A phenylalanine on a loop of the target, a bacterial HIT domain-containing protein, stood out at this site: all three helices of the 66-residue starting minibinder reached it. Every structure and every effect on binding described here was computed rather than measured.

Target: MESPFINKEKIIENEFAFAIYDGFPVSKGHTLIIPKRIVPEIFDLKDDEYQACFDLVRKVKNYLKEKYNVDAFNVGVNCGEDAGQTVFHAHIHVIPRYKGDVAKPRGGVRNIIPGKGDY

Starting binder: QSVSDLMIRFSDDPEYRRVQAAYFARIGRIFREAPNKGRPDEETQRRIKAANADLRAFLREKARRQ

Modelled complex:
């Protein structure tokens, strides 16, 4: 079974998941962590697949920290079209954040709804 | 049923597996042809939306036939 993620060069992988760079990166080092089994959303993962994906989140964070000298990250998932999911193969975003990349970083993931990012 | 539920429901169906393969090939082509790697332009976004709409229409029609 093919998906646009499966044939890409992998940064790292484990038994049930792999990591690749995002094809439309929003920051240097923007990475996707993807289960090897094609399921549309992270909510369709088995317990060991959740574990495998989040083991890679930590390893990818450490790899990117060393490679790009970066200390901050946003980690997130778009689940469903109304949340902006565009490819129906589950994937977790790891987005390195750099000093000054936005004027007001406070709020973090709250900023996905414009104007709702304070606190 | 959501698109995700229908994809799971039909995951072993041969007709759907062919449609899924075509869908992912189409998405992959759109990504390869995209001119801007950091921000998809309006054309790229439109192509993705069309691919997703076609998949959704197929899944809903297949579900209705059953």
């Amino acid at each position: 079974m093919e998906s646009p993620f499966i044939n890409k060069e992998k940064i790292i992988e484990n038994e049930f998941a792999f990591a690749i760079y995002d094809g439309f990166p929003v920051s240097k080092g923007h990475t996707l962590i993807i289960p090897k089994r094609i399921v549309p959303e992270i909510f369709d993962l088995k317990d060991d697949e959740y574990q495998a994906c989040f083991d890679l989140v930590r390893k990818v964070k450490n790899y990117l920290k060393e490679k790009y000298n970066v200390d901050a990250f946003n980690v997130g998932v778009n689940c469903g079209e109304d949340a902006g999911q565009t490819v129906f193969h589950a994937h977790i975003h790891v987005i390195p954040r750099y000093k000054g990349d936005v004027a007001k970083p406070r709020g973090g993931v709250r900023n996905i709804i414009p104007g709702k990012g304070d606190y | 049923q959501s698109v995700s539920d229908l994809m799971i429901r039909f995951s072993d169906d041969p007709e759907y597996r062919r449609v899924q393969a075509a869908y992912f090939a189409r998405i992959g082509r759109i990504f390869r042809e995209a001119p801007n790697k950091g921000r998809p332009d309006e054309e790229t976004q439109r192509r993705i939306k069309a691919a997703n709409a076609d998949l959704r229409a197929f899944l809903r029609e297949k579900a209705r036939r059953q």

That phenylalanine was target F88. Binder helix 1 also lay against target P40, E41 and D44, helix 2 covered the target's N-terminus, and helix 3 met target E81 and T86. Each variant was built on the best design so far, the incumbent, and its mutations were kept only if it won.

## Positions 8 and 24

In terms of binding the target, I to R at position 8 with F to K at position 24 made a binder predicted to be inferior to the starting design. Binder I8 had rested on target P40 and D44, and binder F24 among target E2, S3, P4, I38, F88 and H89. The variant could not be placed reliably. Lysine plausibly suited the ring's niche poorly, though neither mutation was tested alone.

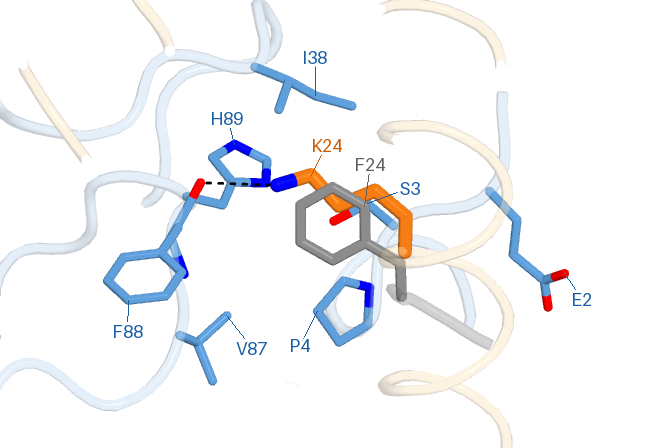
F to K at position 24 near target P4, I38 and F88, with the old side chain gray, the new one orange and target residues blue. Throughout, dashed lines are the polar contacts of just the one model drawn; only those that persist from model to model count as bonds in the text.

## Positions 7 and 27

The computed effect on binding of M to I at position 7 with I to L at position 27 was positive, and both were kept. Binder I7 retained target P40 and F88, while position 27 shifted from target P4 to V87. Binder Y23 gained a hydrogen bond to the target T86 backbone, and binder I48 settled against T86, perhaps outweighing some lost packing on target F88 and H89.

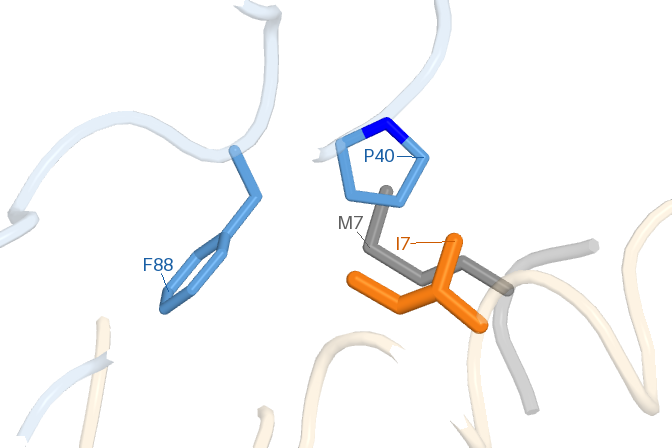
M to I at position 7, beside target P40 and F88.

## Positions 24 and 31

With F to A at position 24 and F to S at position 31, the binder was predicted to underperform the incumbent badly. Binder F24 had spanned the target's N-terminus, I38 and F88, and binder F31 had covered target P4, F24 and V87. No dependable pose remained, probably because such small side chains could not replace the rings' nonpolar surface.

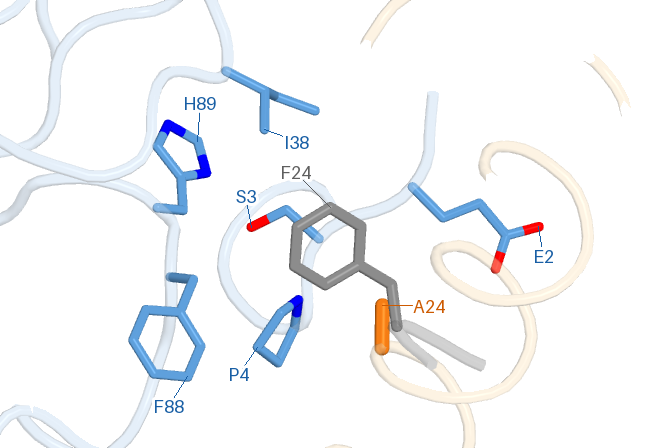
F to A at position 24, among target E2, S3, P4, I38, F88 and H89.

## Positions 27, 39 and 55

L to E at position 27, R to H at position 39 and L to Y at position 55 left modelled binding far inferior to the incumbent's. Binder L27 had pressed against target V87, whereas binder R39 and L55 only grazed target F24 and F88, respectively. The variant's placement was uncertain. Burying a carboxylate beside valine was a likely cost, although the other mutations may have contributed.

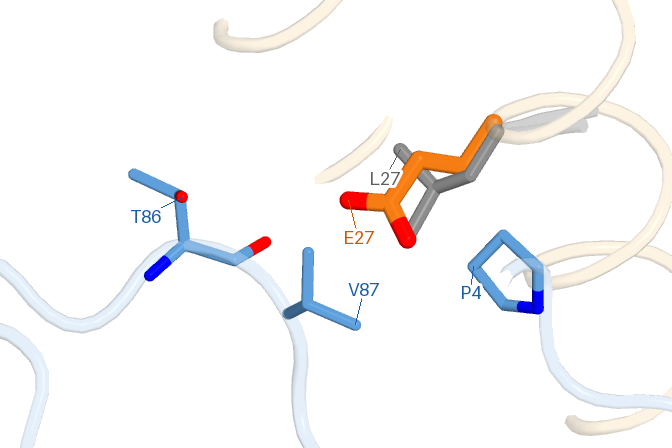
L to E at position 27, laid onto the earlier design's pose near target P4, T86 and V87.

## Position 3

V to K at position 3 had a positive predicted effect on binding and was carried forward. Like valine, lysine lay against target F88, but it also formed a salt bridge with target E81. Its hydrocarbon stem and charged tip apparently suited a ring with an acid nearby.

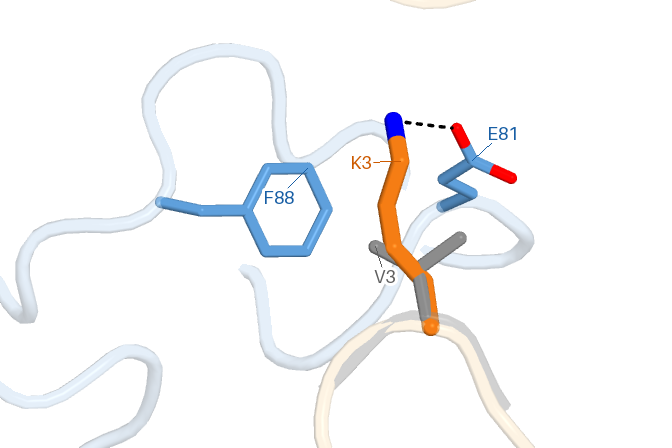
V to K at position 3, with target E81 and F88.

## Positions 17 and 37

The variant with R to V at position 17 and K to Y at position 37 underperformed the incumbent in the calculation. Position 17 lost a faint contact with target M1. Binder Y37 brushed target G23 and P25, as lysine had, but no longer target F24, and binder L27 gained target P4. These small shifts did not clearly explain the loss.

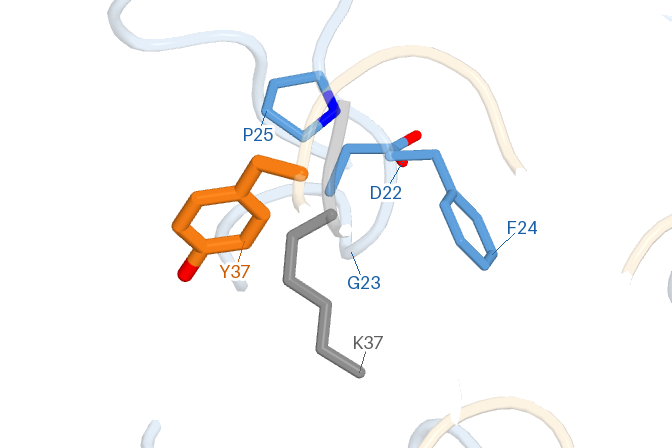
K to Y at position 37, near target D22, G23, F24 and P25.

## Positions 23 and 36

Y to N at position 23 with N to S at position 36 gave a binder expected to be inferior to the incumbent. Binder N23 lacked tyrosine's hydrogen bond to the target T86 backbone, presumably being too short, and binder I8 slipped off target P40. Position 36 skimmed target F24 either way, making position 23 the likelier cause.

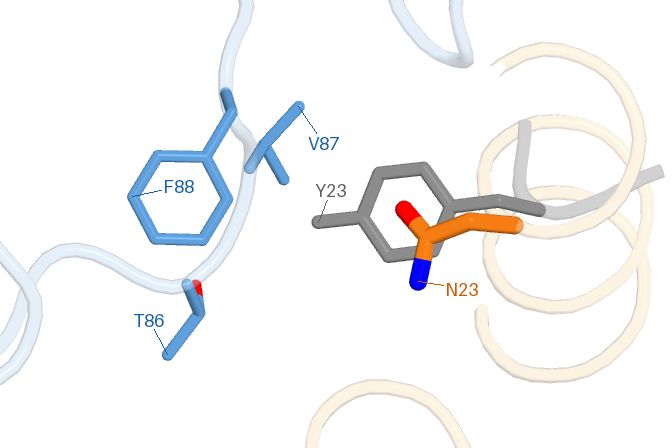
Y to N at position 23, beside target T86, V87 and F88.

## Position 7

The modelled effect of I to M at position 7 on binding was negative. Both side chains met target P40 and F88, and the reversion even restored contacts of binder F24 with target H89 and binder N52 with target F88. This single mutation isolated a preference for isoleucine, perhaps because a stiffer, branched side chain loses less freedom on binding.

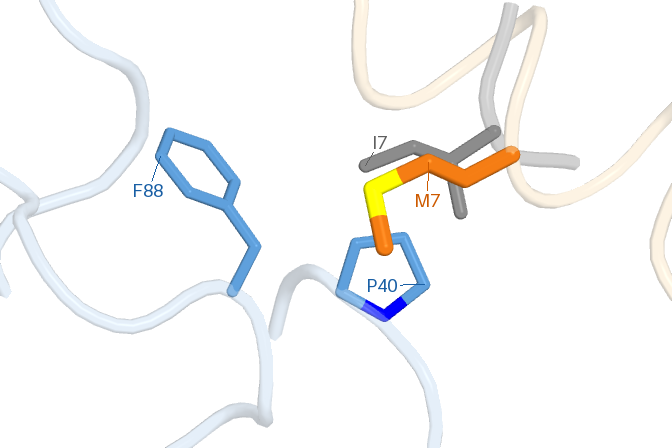
I to M at position 7, with target P40 and F88.

## Positions 17 and 27

Given R to A at position 17 and L to M at position 27, the binder was predicted to fall behind the incumbent. Position 17 lost its glancing contact with target M1. Methionine traded leucine's steady packing on target V87 for marginal contacts with target P4, T86 and V87, suggesting a looser fit, although binder F24 regained target H89.

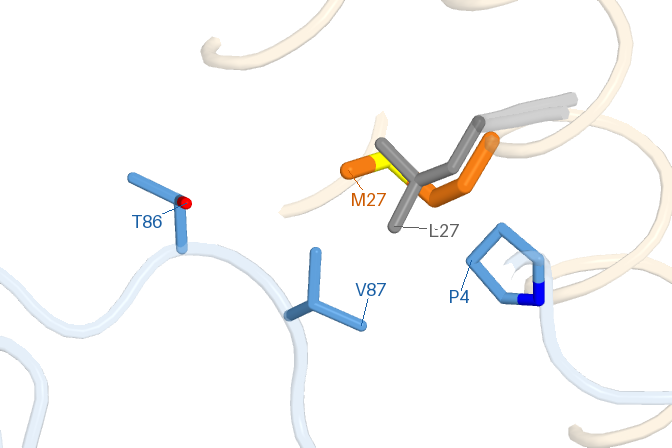
L to M at position 27, near target P4, T86 and V87.

## Positions 8 and 52

For predicted binding, I to V at position 8 with N to H at position 52 was far inferior to the incumbent. Binder I8 had leaned on target P40 and D44, and binder N52 had hydrogen-bonded to the target T86 backbone. No trustworthy pose emerged. Valine's shorter reach, histidine's bulk or both may have spoiled the fit.

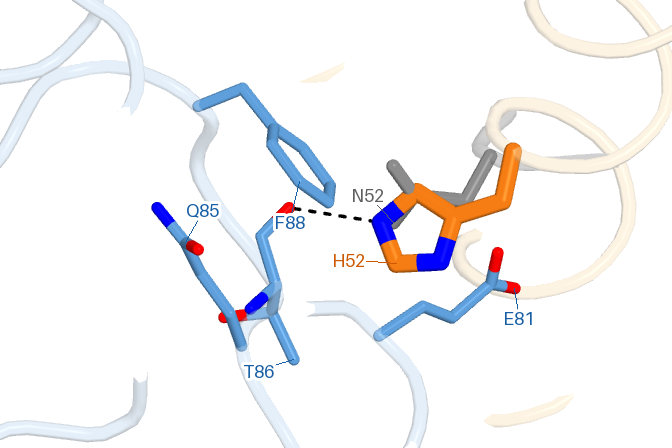
N to H at position 52, near target E81, Q85, T86 and F88.

## Positions 3, 8 and 32

Together, K to V at position 3, I to R at position 8 and R to A at position 32 had a positive computed effect on binding, and all were kept. Binder V3 gave up the salt bridge but still touched target E81 and F88. Binder R8 left target P40 and formed salt bridges with target E41 and D44, while position 32 had no steady contact before or after. Charge pairing with this acidic patch was the likeliest benefit, though it was not isolated.

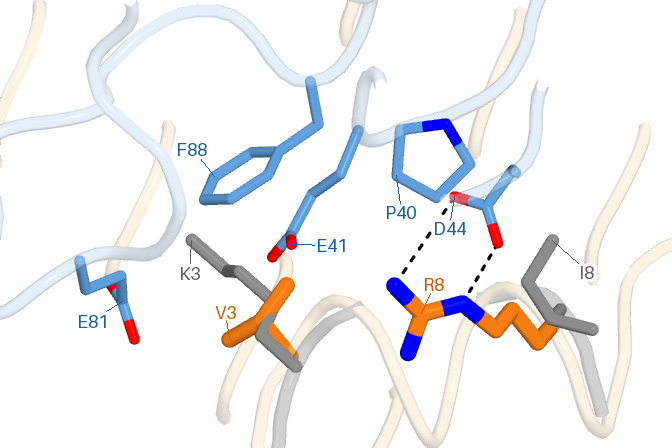
I to R at position 8 and K to V at position 3, with target P40, E41, D44, E81 and F88.

## Positions 7 and 8

With I to Q at position 7 and R to I at position 8, the modelled binder underperformed the incumbent by a wide margin. Binder Q7 put a polar amide against nonpolar target P40 and F88. Binder I8 returned to target P40 and D44 without the salt bridges, and binder I48 lost target T86. Either mutation could have been costly.

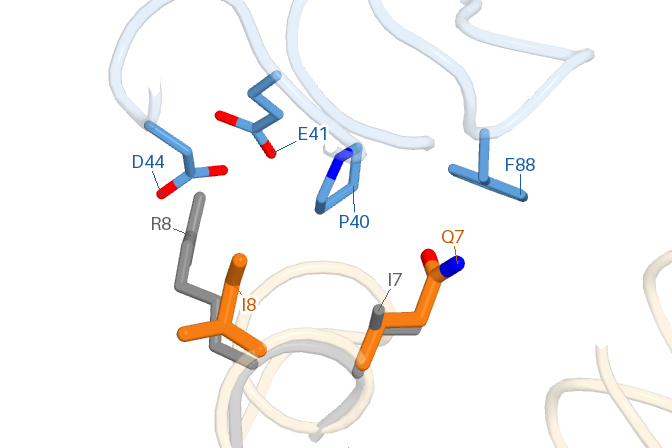
R to I at position 8 and I to Q at position 7, with target P40, E41, D44 and F88.

## Position 36

N to W at position 36 made the binder inferior to the incumbent in predicted binding. Asparagine in this loop had just reached target F24, whereas tryptophan found no lasting partner. The larger ring apparently added no useful packing.

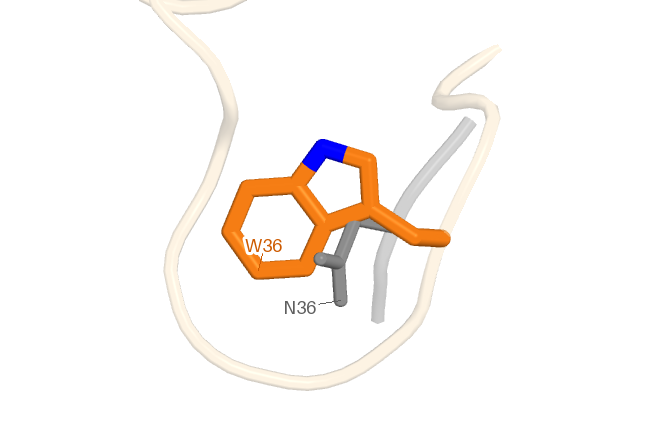
N to W at position 36, with no target residue close enough to be drawn.

## Positions 21 and 52

The expected effect on binding of A to V at position 21 with N to K at position 52 was negative. Position 21 stayed against target M1. Binder K52 lay along target E81 and T86, its hydrogen bond going to the backbone of target Q85 instead of T86. Binder L55 gained target F88, while binder S4 lost target P40. The new contacts may not have compensated for asparagine's geometry.

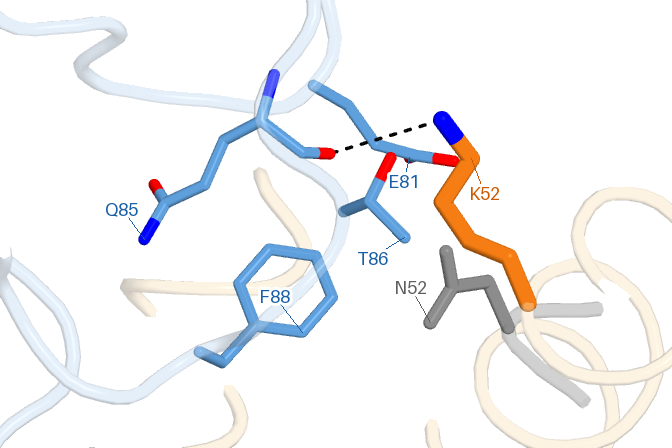
N to K at position 52, beside target E81, Q85, T86 and F88.

## Position 34

When A to M at position 34 was assessed, the binder was predicted to underperform the incumbent. Both side chains rested on target F24, so the contacts left the difference unexplained.

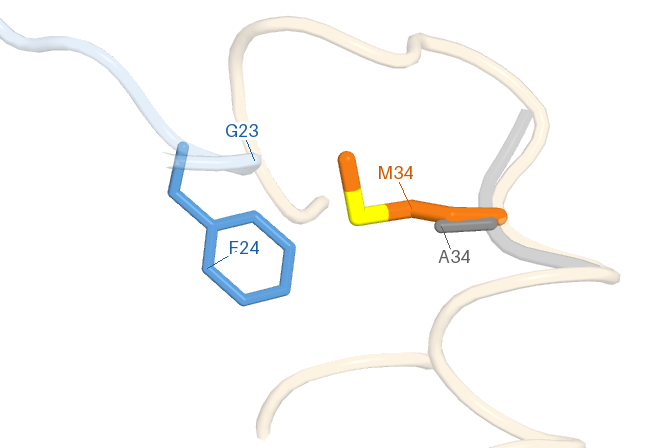
A to M at position 34, near target G23 and F24.

## Positions 16 and 39

In computed binding, Y to F at position 16 with R to A at position 39 made the binder superior to the incumbent, and both were kept. Neither position held a steady target contact before or after. An indirect effect on the binder's shape was possible, but the contacts offered no explanation.

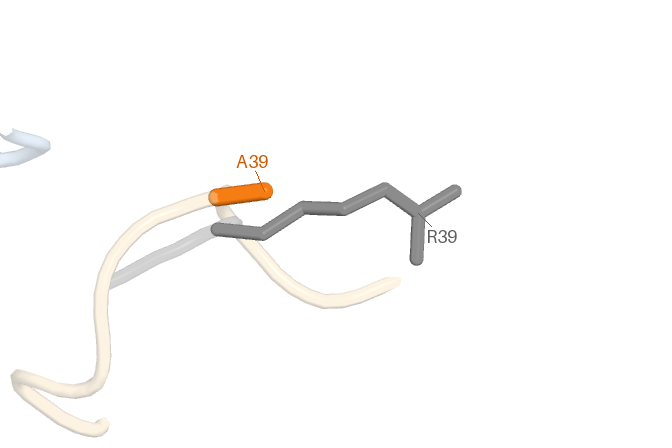
R to A at position 39, with no target residue near enough to be shown.

## What the predictions favored

The last variant was the best overall, with predicted binding far better than the start's. It differed from the start in carrying I7, R8, F16, L27, A32 and A39.

Final binder: QSVSDLIRRFSDDPEFRRVQAAYFARLGRIFAEAPNKGAPDEETQRRIKAANADLRAFLREKARRQ

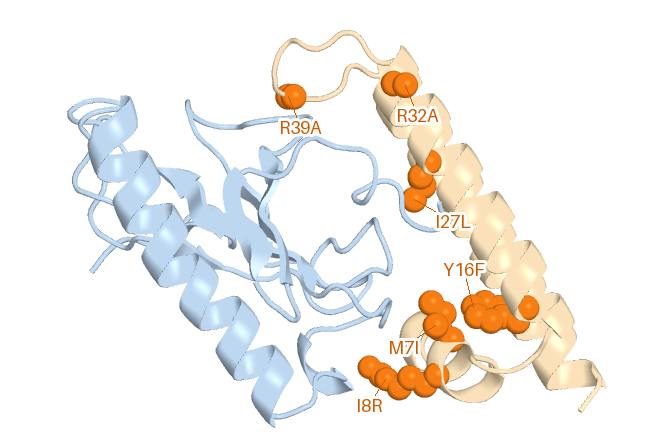
The final complex, with the target pale blue, the binder pale orange and side chains that differ from the start as orange spheres.

The predictions favored a nonpolar center: branched binder I7 against target P40 and F88, binder L27 against target P4 and V87, and aromatic binder F24 and F31 around target P4. Beside it, they favored binder Y23 and N52, each with the reach to hydrogen-bond to the target T86 backbone.

Around that center, they favored positive charges facing target acids: binder R8 with E41 and D44, alongside the unchanged binder R56 with E81. Lysine at binder position 3 also helped alone, although the best design had valine there.

They disfavored variants that shrank the central rings, put charged or polar groups at binder positions 7, 24 or 27, replaced Y23 or N52, or added bulk at loop positions 34 and 36. Because most mutations came in groups, the firmest of these lessons were the isolated ones, at positions 3, 34 and 36, and isoleucine over methionine at position 7.